The starting design is an antibody Fv that rests its heavy chain (HC) on an aromatic face of Lin-28 homolog B and its light chain (LC) against the target's basic loops.

Target sequence: VLILSTAFFYVVCTCDEEPFEPILAGSGYCKWFNVRMGFGFISMTSSEGKPVDPPLDVFVHQSKLVMEGFRSLREGEQVEFTFKRSSKGLESLRVTGPGGGPCSGSDRRPKGKAPPLKHHFKGIIDHH

Starting design: VH: EVQLQESGPSLVKPSQTLSLTCSVTGDSWISALLSWIRKFPGNKLEYMGYIVYNDDTDYHPSLKSRISITRDTSKNQHYLQLSSVTTEDTATYYCANLQPDYWGEGTLVTVSA VL: DIVLTQSPATLSVTPGDSVSLSCRASQSVDDDLHWYQQKSHESPRLLIKYADIRMSGIPSRFSGSGSGTDFTLSINSVETEDFGMYFCQQDDEDHLTFGGGTKLEIK

In silico complex, binder last:
């Protein structure tokens, strides 16, 4: 009974729904952020209220940063975020400063006209 | 600890394609942005191009018609292909992540008939 | 492309001398100018980022200055381990470029 119920439940969930990727909450600090490319990584030190040791890397794209003006992170900046697992690893979905306030960001500003990630920015912003 | 290591042939004939591999160990995020740089016999450095996590690339205009940078995330490897080589392509080739500052050991490639 | 012109091409000095290496950009790169050292049979090593920020572990005798188009790497009291090649590099624009290098050698 238990085995059949569990097997039936898994089959129904797998067949009727796409693979489940839960959205989780985390906190940590900016490991590095390339302002020209518009992406970087967060070192997550806490997930769902529990310590993460050693820290896990979480990908962050500038389009997920909650802040006014130019979106970037400063190395070492404390952040809180939501994330999920993707095929390339952990990926942030919404990133704020402590307490849900805006990110601080980097003082650096990119120059030049053709950052290599333009199509990626459009795709991420427009189709999610 | 992060390590980058170039591998491939040390001798290539003119008009052929030069193919190199950069193997990355240590931290998977270092593979999110990788550059290829070469040093000519006269100690001149040339930035060749990069590839980012979503497979977007940017190539130096002088090489754009001959260069291809690709990667295989399952192997944590990056690849450089430079077609139609001449003796002027003789150089030491590096893969590097310039943020943070990590460089491979470099591999000398000689283009000679 | 932004051309970085380094001078002199070769600088011959005695240990203990203080020296300045020049890098001039063909157009402003603000402070997006970095300095690398490369000793024989080694890979390049970043010394100074963003014109004047010394990397961790780099001796204080190295310092950088300048902005815009004119940049200087200073070495106060050269030591024997300092001989080698020095390159400036900019990443202000697409297609990062390196300077032609300055060879620092013993007189």
């Amino acid at each position: 009974v238990l085995i059949l119920s569990t097997a039936f439940f898994y089959v129904v969930c797998t067949c009727d729904e796409e693979p489940f990727e839960p959205i989780l909450a985390g906190s940590g600090y900016c490991k590095w952020f390339n302002v020209r490319m518009g992406f970087g990584f967060i070192s997550m030190t806490s997930s769902e209220g529990k310590p993460v040791d050693p820290p896990l890397d979480v990908f962050v794209h500038q389009s997920k940063l909650v802040m006014e003006g130019f979106r970037s992170l400063r190395e070492g900046e404390q952040v809180e975020f939501t994330f999920k697992r993707s095929s390339k690893g952990l990926e942030s979905l919404r990133v704020t400063g402590p307490g849900g306030g805006p990110c601080s960001g980097s003082d650096r500003r990119p120059k030049g006209k053709a950052p290599p990630l333009k199509h990626h920015f459009k795709g991420i912003i427009d189709h999610h | 600890e992060v390590q980058l290591q170039e591998s491939g042939p040390s001798l290539v004939k003119p008009s052929q394609t030069l193919s190199l591999t950069c193997s990355v160990t240590g931290d998977s995020w270092i593979s999110a942005l990788l550059s290829w740089i070469r040093k000519f016999p006269g100690n001149k450095l040339e930035y060749m191009g990069y590839i980012v996590y979503n497979d977007d690339t940017d190539y130096h205009p002088s090489l754009k018609s001959r260069i291809s940078i690709t990667r295989d995330t399952s192997k944590n490897q990056h690849y450089l292909q430079l077609s139609s080589v001449t003796t002027e392509d003789t150089a030491t080739y590096y893969c590097a992540n310039l943020q943070p500052d990590y460089w491979g050991e470099g591999t000398l490639v000689t283009v000679s008939a | 492309d932004i051309v970085l012109t380094q001078s002199p091409a070769t600088l011959s000095v005695t240990p203990g001398d203080s020296v300045s290496l020049s890098c001039r950009a063909s157009q402003s790169v603000d402070d997006d100018l970095h300095w690398y050292q490369q000793k024989s049979h080694e890979s390049p090593r970043l010394l100074i980022k963003y014109a004047d920020i010394r990397m961790s572990g780099i001796p204080s005798r190295f310092s950088g200055s300048g902005s815009g188009t004119d940049f200087t790497l200073s070495i106060n009291s050269v030591e024997t381990e300092d001989f080698g090649m020095y390159f400036c590099q900019q990443d202000d624009e697409d297609h990062l470029t390196f300077g032609g290098g300055t060879k620092l050698e013993i007189k």

All structures and outcomes here come from computation, not from measurement. Numbering is sequential along each chain; binder residues carry HC or LC, and unprefixed residues are the target's.

HC Trp29, HC Ala32 and HC Tyr53 together cover the target's Trp32, Phe39, Phe41 and Phe59. LC Asp31 and LC Asp32 form salt bridges with Arg108, and LC Asp30 with Lys111. Each mutant is built on, and compared with, the best design so far, called the baseline.

## Mutant 1

The edits are HC Asp27→Arg, HC Trp29→Gln, HC Asn54→Leu and LC Asp30→Thr. The tryptophan lies against Lys31, Trp32, Phe41 and Asp57, the aspartates pair with Lys31 and Lys111, and the asparagine only grazes the target.

Predicted affinity falls. The mutant cannot be placed reliably, so lost aromatic packing and lost salt bridges are only plausible causes.

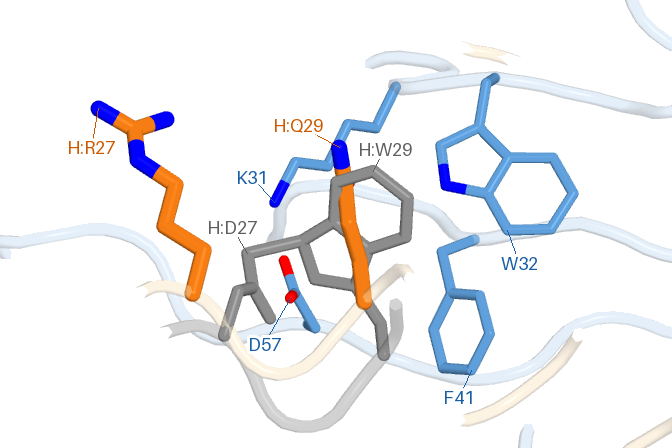
HC Trp29→Gln and HC Asp27→Arg overlaid on the baseline pose near Lys31, Trp32, Phe41 and Asp57, with old side chains gray, new ones orange and target residues blue. These views use one predicted model apiece and draw its polar contacts as dashes; a bond that most other predictions lack is treated as absent in the text.

## Mutant 2

HC Trp29→Leu comes with HC Tyr53→Ile and HC Asn54→Ser. The outgoing tryptophan covers Trp32 and Phe41, and the tyrosine covers Phe39 and Phe59.

Here predicted affinity falls, and no trustworthy pose emerges. Leucine and isoleucine are hydrophobic but may be poor substitutes for broad rings on an aromatic surface.

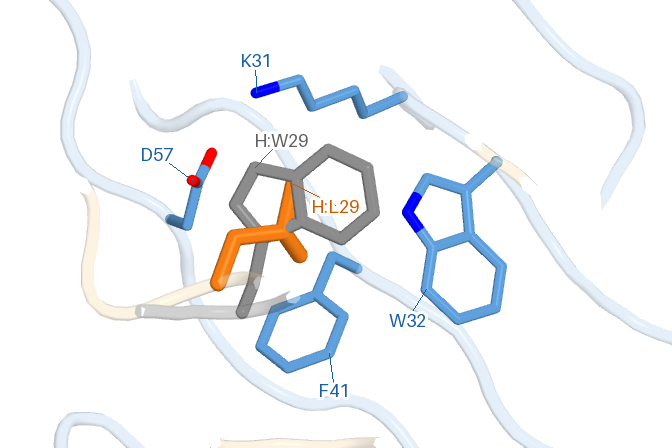
HC Trp29→Leu beside Lys31, Trp32, Phe41 and Asp57.

## Mutant 3

This mutant combines HC Tyr53→Asp, HC Gln99→Met, LC Tyr50→Glu and LC Asp92→Asn. In order, the old residues contact Phe39 and Phe59, hydrogen-bond to Asn34, lean on Arg108 and touch Lys111.

Predicted affinity falls sharply. The new arrangement is uncertain, though a carboxylate beside phenylalanines would be expected to shed water without gaining a partner.

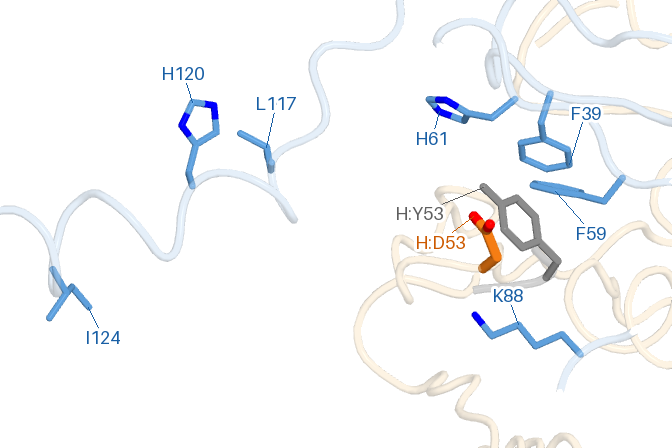
HC Tyr53→Asp among Phe39, Phe59, His61 and Lys88.

## Mutant 4

The single edit LC Asp94→Thr replaces a residue that just brushes Arg36.

Predicted affinity holds steady, and the edit is not kept. Threonine makes the same faint contact, suggesting that this charge contributes little.

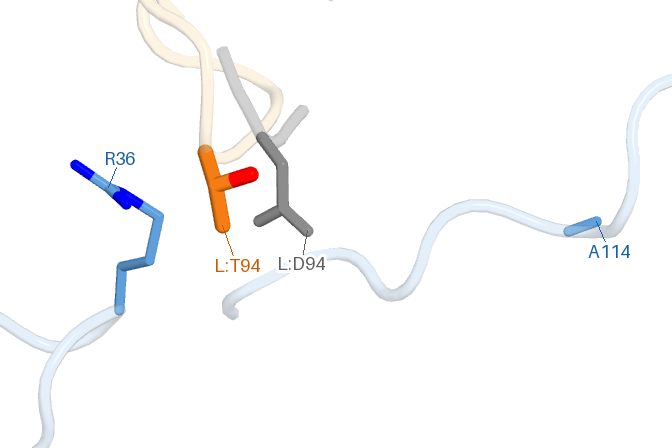
LC Asp94→Thr near Arg36 and Ala114.

## Mutant 5

HC Asn54→Asp alters a residue skimming Lys88 and Leu117, while LC Asp31→Ser and LC Tyr50→Phe alter partners of Arg108.

With predicted affinity about level, the baseline stays. LC Phe50 still meets Arg108, so the hydroxyl seems dispensable. LC Ser31 gives up the salt bridge, HC Asp54 grazes His119 and His120, and HC Val52 picks up His119; small gains and losses may cancel.

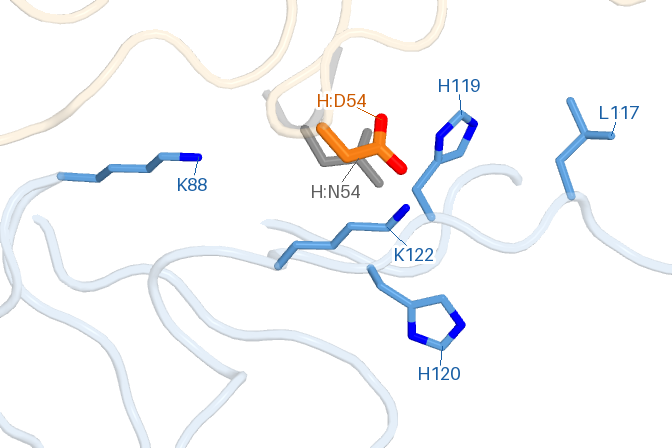
HC Asn54→Asp with Lys88, Leu117, His119 and His120.

## Mutant 6

The edits are HC Tyr53→Ile, HC Thr57→Arg, LC Asp30→Thr and LC Asp92→Glu. The tyrosine sits on Phe39 and Phe59, the threonine just reaches Pro116, and both aspartates touch Lys111.

The result is a fall in predicted affinity. Both LC replacements still reach Lys111, and HC Arg57 finds no lasting partner. HC Ile53 moves to Lys88, Phe121 and Ile124, while HC Ala32 loses Phe41. Uncovering the phenylalanines is the likely cost.

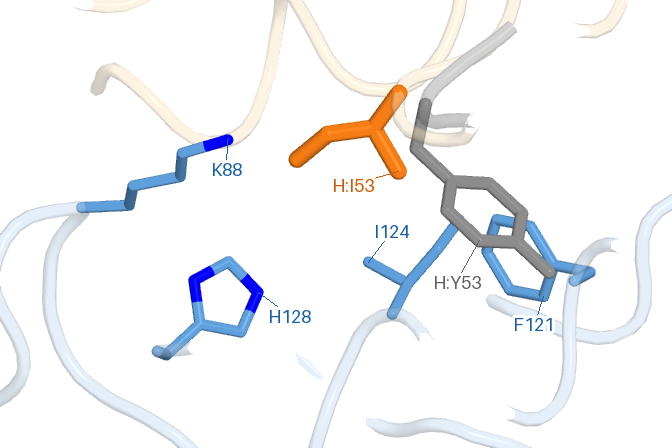
HC Tyr53→Ile near Lys88, Phe121 and Ile124, with the old binder overlaid on the new pose.

## Mutant 7

HC Ala32→Tyr changes a CDR-H1 residue whose only packing partner is Phe41.

Predicted affinity rises, and this becomes the baseline. The tyrosine spans Phe39, Phe41 and Phe59 and hydrogen-bonds to the Lys88 backbone. The gain belongs to this edit alone, probably because the ring fills space that a methyl group leaves open while adding a polar anchor.

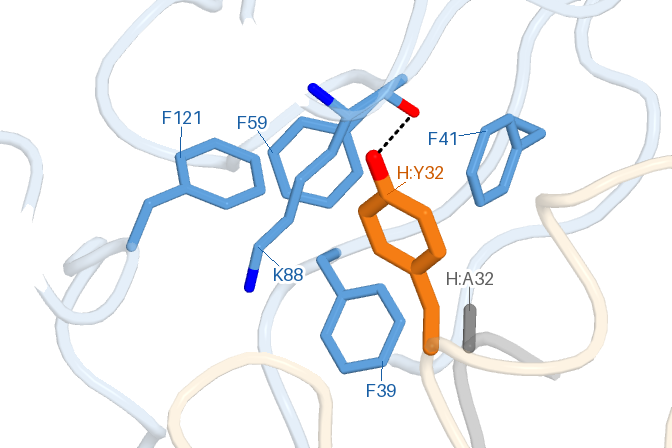
HC Ala32→Tyr with Phe39, Phe41, Phe59 and Lys88.

## Mutant 8

HC Val52→Ile, HC Asp55→Gly, HC Gln99→Met and LC Asp32→Phe arrive together. In the current baseline, the HC residues respectively touch Leu117, Lys122 and, faintly, Trp32, while LC Asp32 pairs with Arg108.

Predicted affinity rises, so all four edits carry forward. LC Phe32 lies against Val35 and Arg108, HC Ile52 meets Phe39, and the other two make no stable contact. The binder shifts, taking HC Trp29 from Trp32 and Asp57 to Phe59 and Lys88. A ring can suit arginine's flat, charged end, but the benefit could also come from the other edits or the shift.

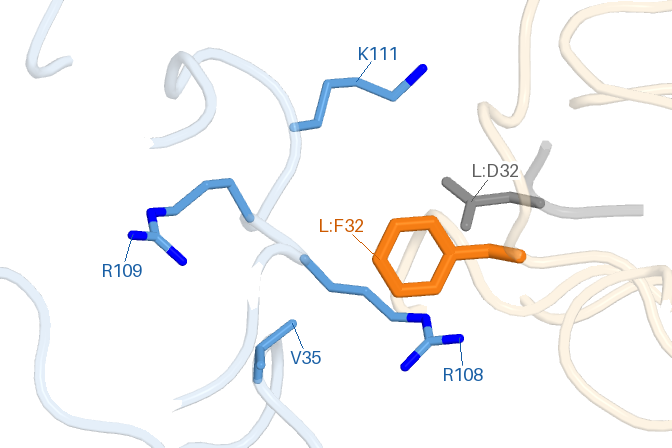
LC Asp32→Phe beside Val35, Arg108, Arg109 and Lys111.

## Mutant 9

The edits are HC Ser28→Gly, HC Leu33→Phe and LC Asp92→Tyr. The serine hydrogen-bonds to the Lys88 backbone, the leucine rests on Phe39 and Phe41, and the aspartate forms a salt bridge with Lys111.

A rise in predicted affinity brings all three into the baseline. HC Phe33 adds Phe59 to its partners, and LC Tyr92 lies along Pro110 and Lys111, bonding backbone to backbone with the latter. HC Gly28 loses the serine's bond, but HC Trp29 gains a backbone hydrogen bond with Lys88, and LC Gln27 bonds to Lys111. Broader packing on both chains probably outweighs the losses.

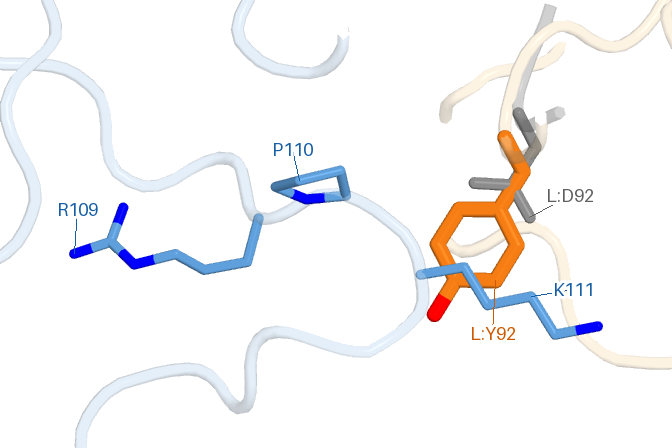
LC Asp92→Tyr alongside Arg109, Pro110 and Lys111.

## Mutant 10

This mutant carries HC Trp29→Tyr, HC Phe33→Lys, HC Tyr53→Met and HC Leu98→Tyr. All four old residues touch the phenylalanine cluster, and the tryptophan also follows the stretch from Lys88 to Glu91.

Predicted affinity falls steeply. HC Tyr29 retains much of the packing, and HC Tyr98 trades Met37 for Trp32. HC Met53 leaves the cluster for Lys88, while HC Lys33 loses Phe41 and Phe59 and sits near Arg36. Charge repulsion and thinner aromatic cover may both contribute.

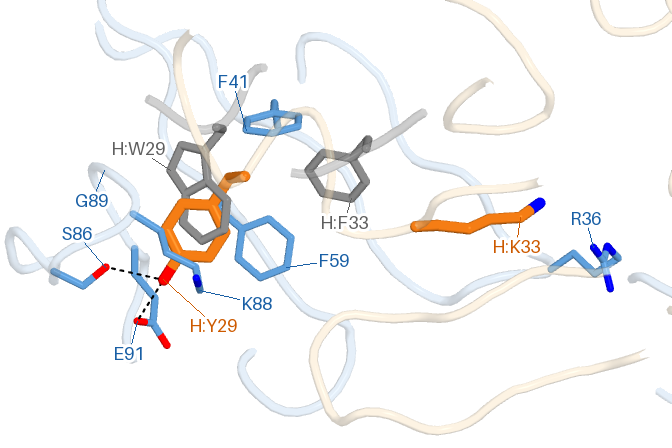
HC Trp29→Tyr and HC Phe33→Lys with Arg36, Phe41, Phe59, Lys88 and Glu91.

## Mutant 11

HC Asp58→Asn changes a residue with no regular partner, HC Leu98→Ile one touching Met37 and Phe39, and LC Asp94→Leu one now paired with Arg36.

Predicted affinity is essentially unchanged, and none is kept. HC Ile98 holds only Met37, and LC Leu94 merely brushes Arg36. As in mutant 4, the acid at LC 94 looks optional.

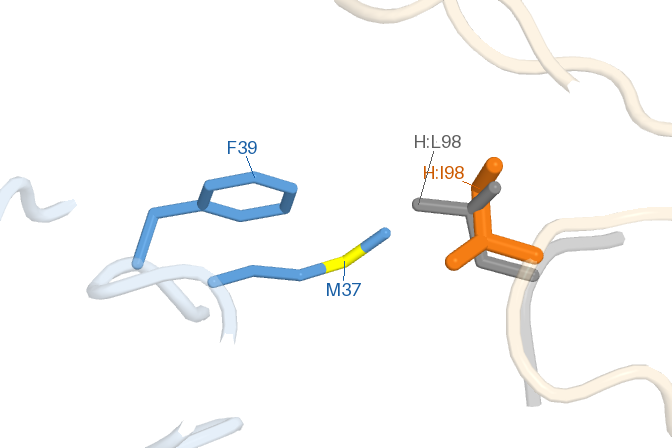
HC Leu98→Ile next to Met37 and Phe39.

## Mutant 12

The edits are HC Tyr32→Asp, HC Tyr53→Arg, LC Asp30→Pro and LC Tyr92→Glu. HC Tyr32 now rests on Lys88, HC Tyr53 on Phe39 and Phe59, and LC Tyr92 on Pro110 and Lys111; LC Asp30 grazes Arg109.

The fall in predicted affinity is large, despite new salt bridges from HC Asp32 to Lys88 and HC Arg53 to Glu91. That arginine misses Phe39, LC Glu92 misses Pro110, and HC Phe33 loses Phe41. Ion pairs apparently cannot repay the lost packing.

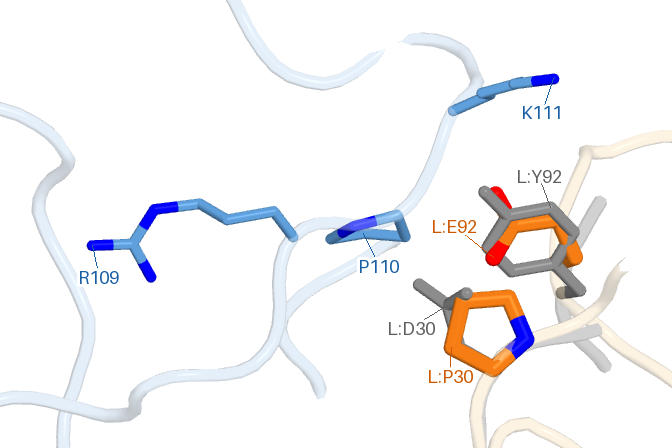
LC Tyr92→Glu and LC Asp30→Pro near Arg109, Pro110 and Lys111.

## Mutant 13

HC Phe33→Leu and HC Leu98→Asn change residues over the phenylalanines and Met37. LC Phe32→Asp and LC Tyr92→Asp replace the rings covering Val35 and Arg108 through Lys111.

Predicted affinity falls a long way. In a shifted pose, HC Leu33 reaches only Met37 and Phe39, HC Asn98 moves to Trp32, and the aspartates pair with Arg108 and Lys111. Matching charges again seems worth less than covering surface.

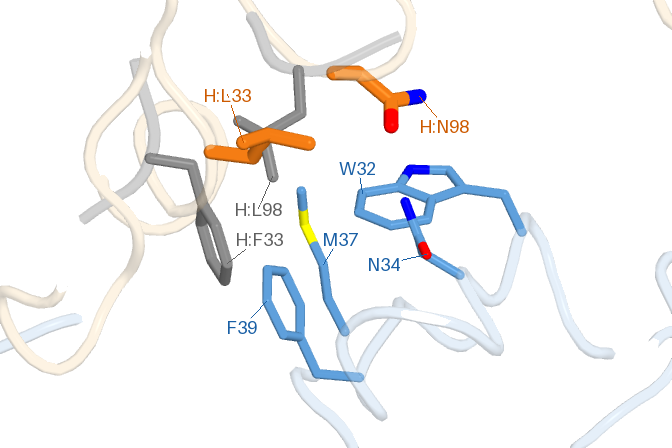
HC Phe33→Leu and HC Leu98→Asn near Trp32, Asn34, Met37 and Phe39, with the old binder overlaid on the new pose.

## Mutant 14

HC Tyr32→Ala, HC Phe33→Leu and LC Phe32→Asp restore starting residues, accompanied by HC Met99→Glu. The outgoing rings touch Lys88, the phenylalanine cluster and the Arg108 region respectively; the methionine has no consistent contact.

Predicted affinity falls heavily. The binder moves, HC Ala32 meets Phe41, HC Glu99 meets Trp32, and LC Asp32 pairs with Arg108 and Lys111. HC Leu33 misses Phe41 and Phe59, and HC Leu98 leaves Met37 and Phe39, suggesting that the rings also position their neighbours.

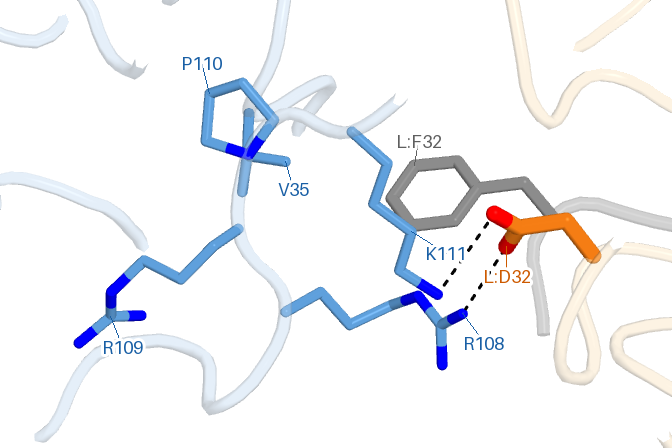
LC Phe32→Asp with Val35 and Arg108 through Lys111.

## Mutant 15

HC Tyr32→Ala and LC Phe32→Asp, replacing the rings on Lys88 and around Arg108, now come with LC Glu93→Asp, which shortens a salt-bridge partner of Lys111.

Even with HC Phe33 retained, predicted affinity falls sharply. The pose changes, HC Ala32 has no steady partner, LC Asp93 only skims Arg36, and LC Tyr92 loses Pro110. Salt bridges form from LC Asp32 to Arg108 and LC Asp30 to Lys111. The missing rings probably matter, though their effects cannot be separated from the third edit's.

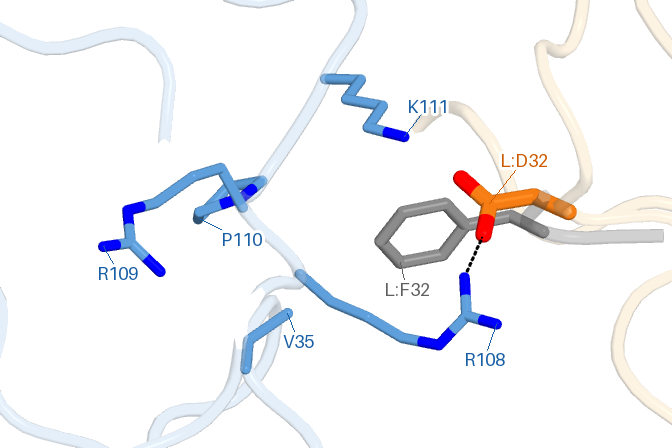
LC Phe32→Asp beside Val35, Arg108, Pro110 and Lys111.

## Mutant 16

HC Tyr32→Phe, HC Phe33→Tyr and HC Tyr53→His exchange one ring for another. The first old residue contacts Lys88, and the others contact the phenylalanine cluster.

Predicted affinity falls. HC Phe32 hardly reaches Lys88, HC Tyr33 keeps only Phe39, and HC His53 just brushes His61. Ring size and hydroxyl placement appear to matter beyond aromatic character alone.

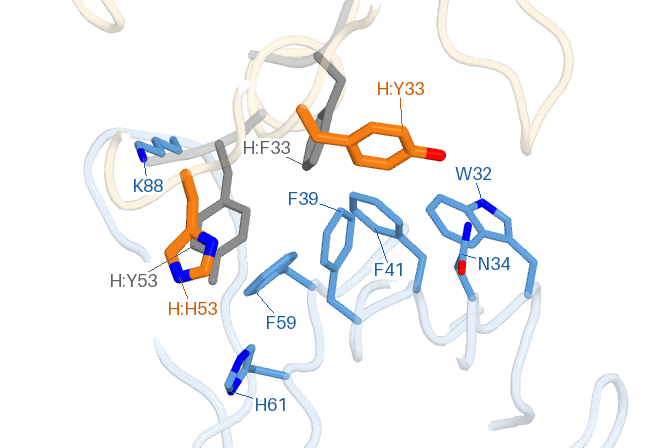
HC Phe33→Tyr and HC Tyr53→His among Phe39, Phe41, Phe59 and His61.

## The resulting design

The best design is mutant 9, which also carries the edits of mutants 7 and 8. Its predicted affinity is far above the starting design's, and its interface is modelled with confidence.

Final design: VH: EVQLQESGPSLVKPSQTLSLTCSVTGDGWISYFLSWIRKFPGNKLEYMGYIIYNGDTDYHPSLKSRISITRDTSKNQHYLQLSSVTTEDTATYYCANLMPDYWGEGTLVTVSA VL: DIVLTQSPATLSVTPGDSVSLSCRASQSVDDFLHWYQQKSHESPRLLIKYADIRMSGIPSRFSGSGSGTDFTLSINSVETEDFGMYFCQQDYEDHLTFGGGTKLEIK

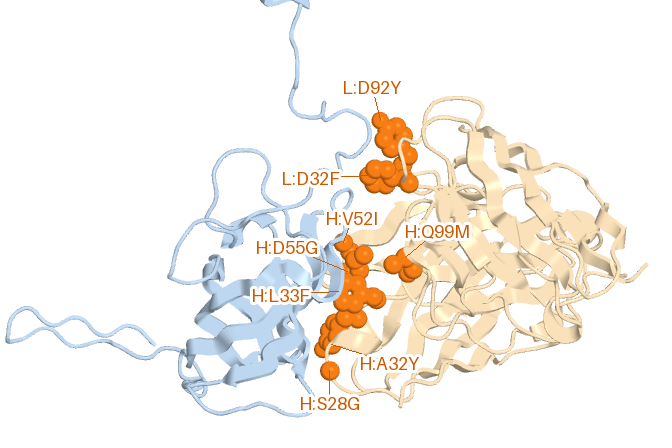
The whole final complex, with the target pale blue, the binder pale orange and side chains that differ from the start as orange spheres.

## What the target wants

The predictions favor broad aromatic cover of Phe39, Phe41 and Phe59. HC Trp29, HC Phe33 and HC Tyr53 supply it, with aliphatic support from HC Ile52 and HC Leu98. HC Trp29 also hydrogen-bonds to the target's backbone at Lys88 and Leu90. Tyrosine at HC 32 is the only improvement isolated as a single edit, although it ends up against Lys88 rather than the cluster it first covers.

On the basic loop from Arg108 to Lys111, they favor rings flanked by acids. LC Phe32, LC Tyr50 and LC Tyr92 provide the packing, while LC Asp31 and LC Glu93 provide salt bridges. LC 94 tolerates uncharged side chains.

The predictions disfavor charged residues over the phenylalanines, a positive charge beside Arg36, and trading interface rings for small side chains or extra salt bridges. Even similar rings may not be interchangeable. Most of these preferences rest on combined edits, so they are firmer for each patch than for any single position.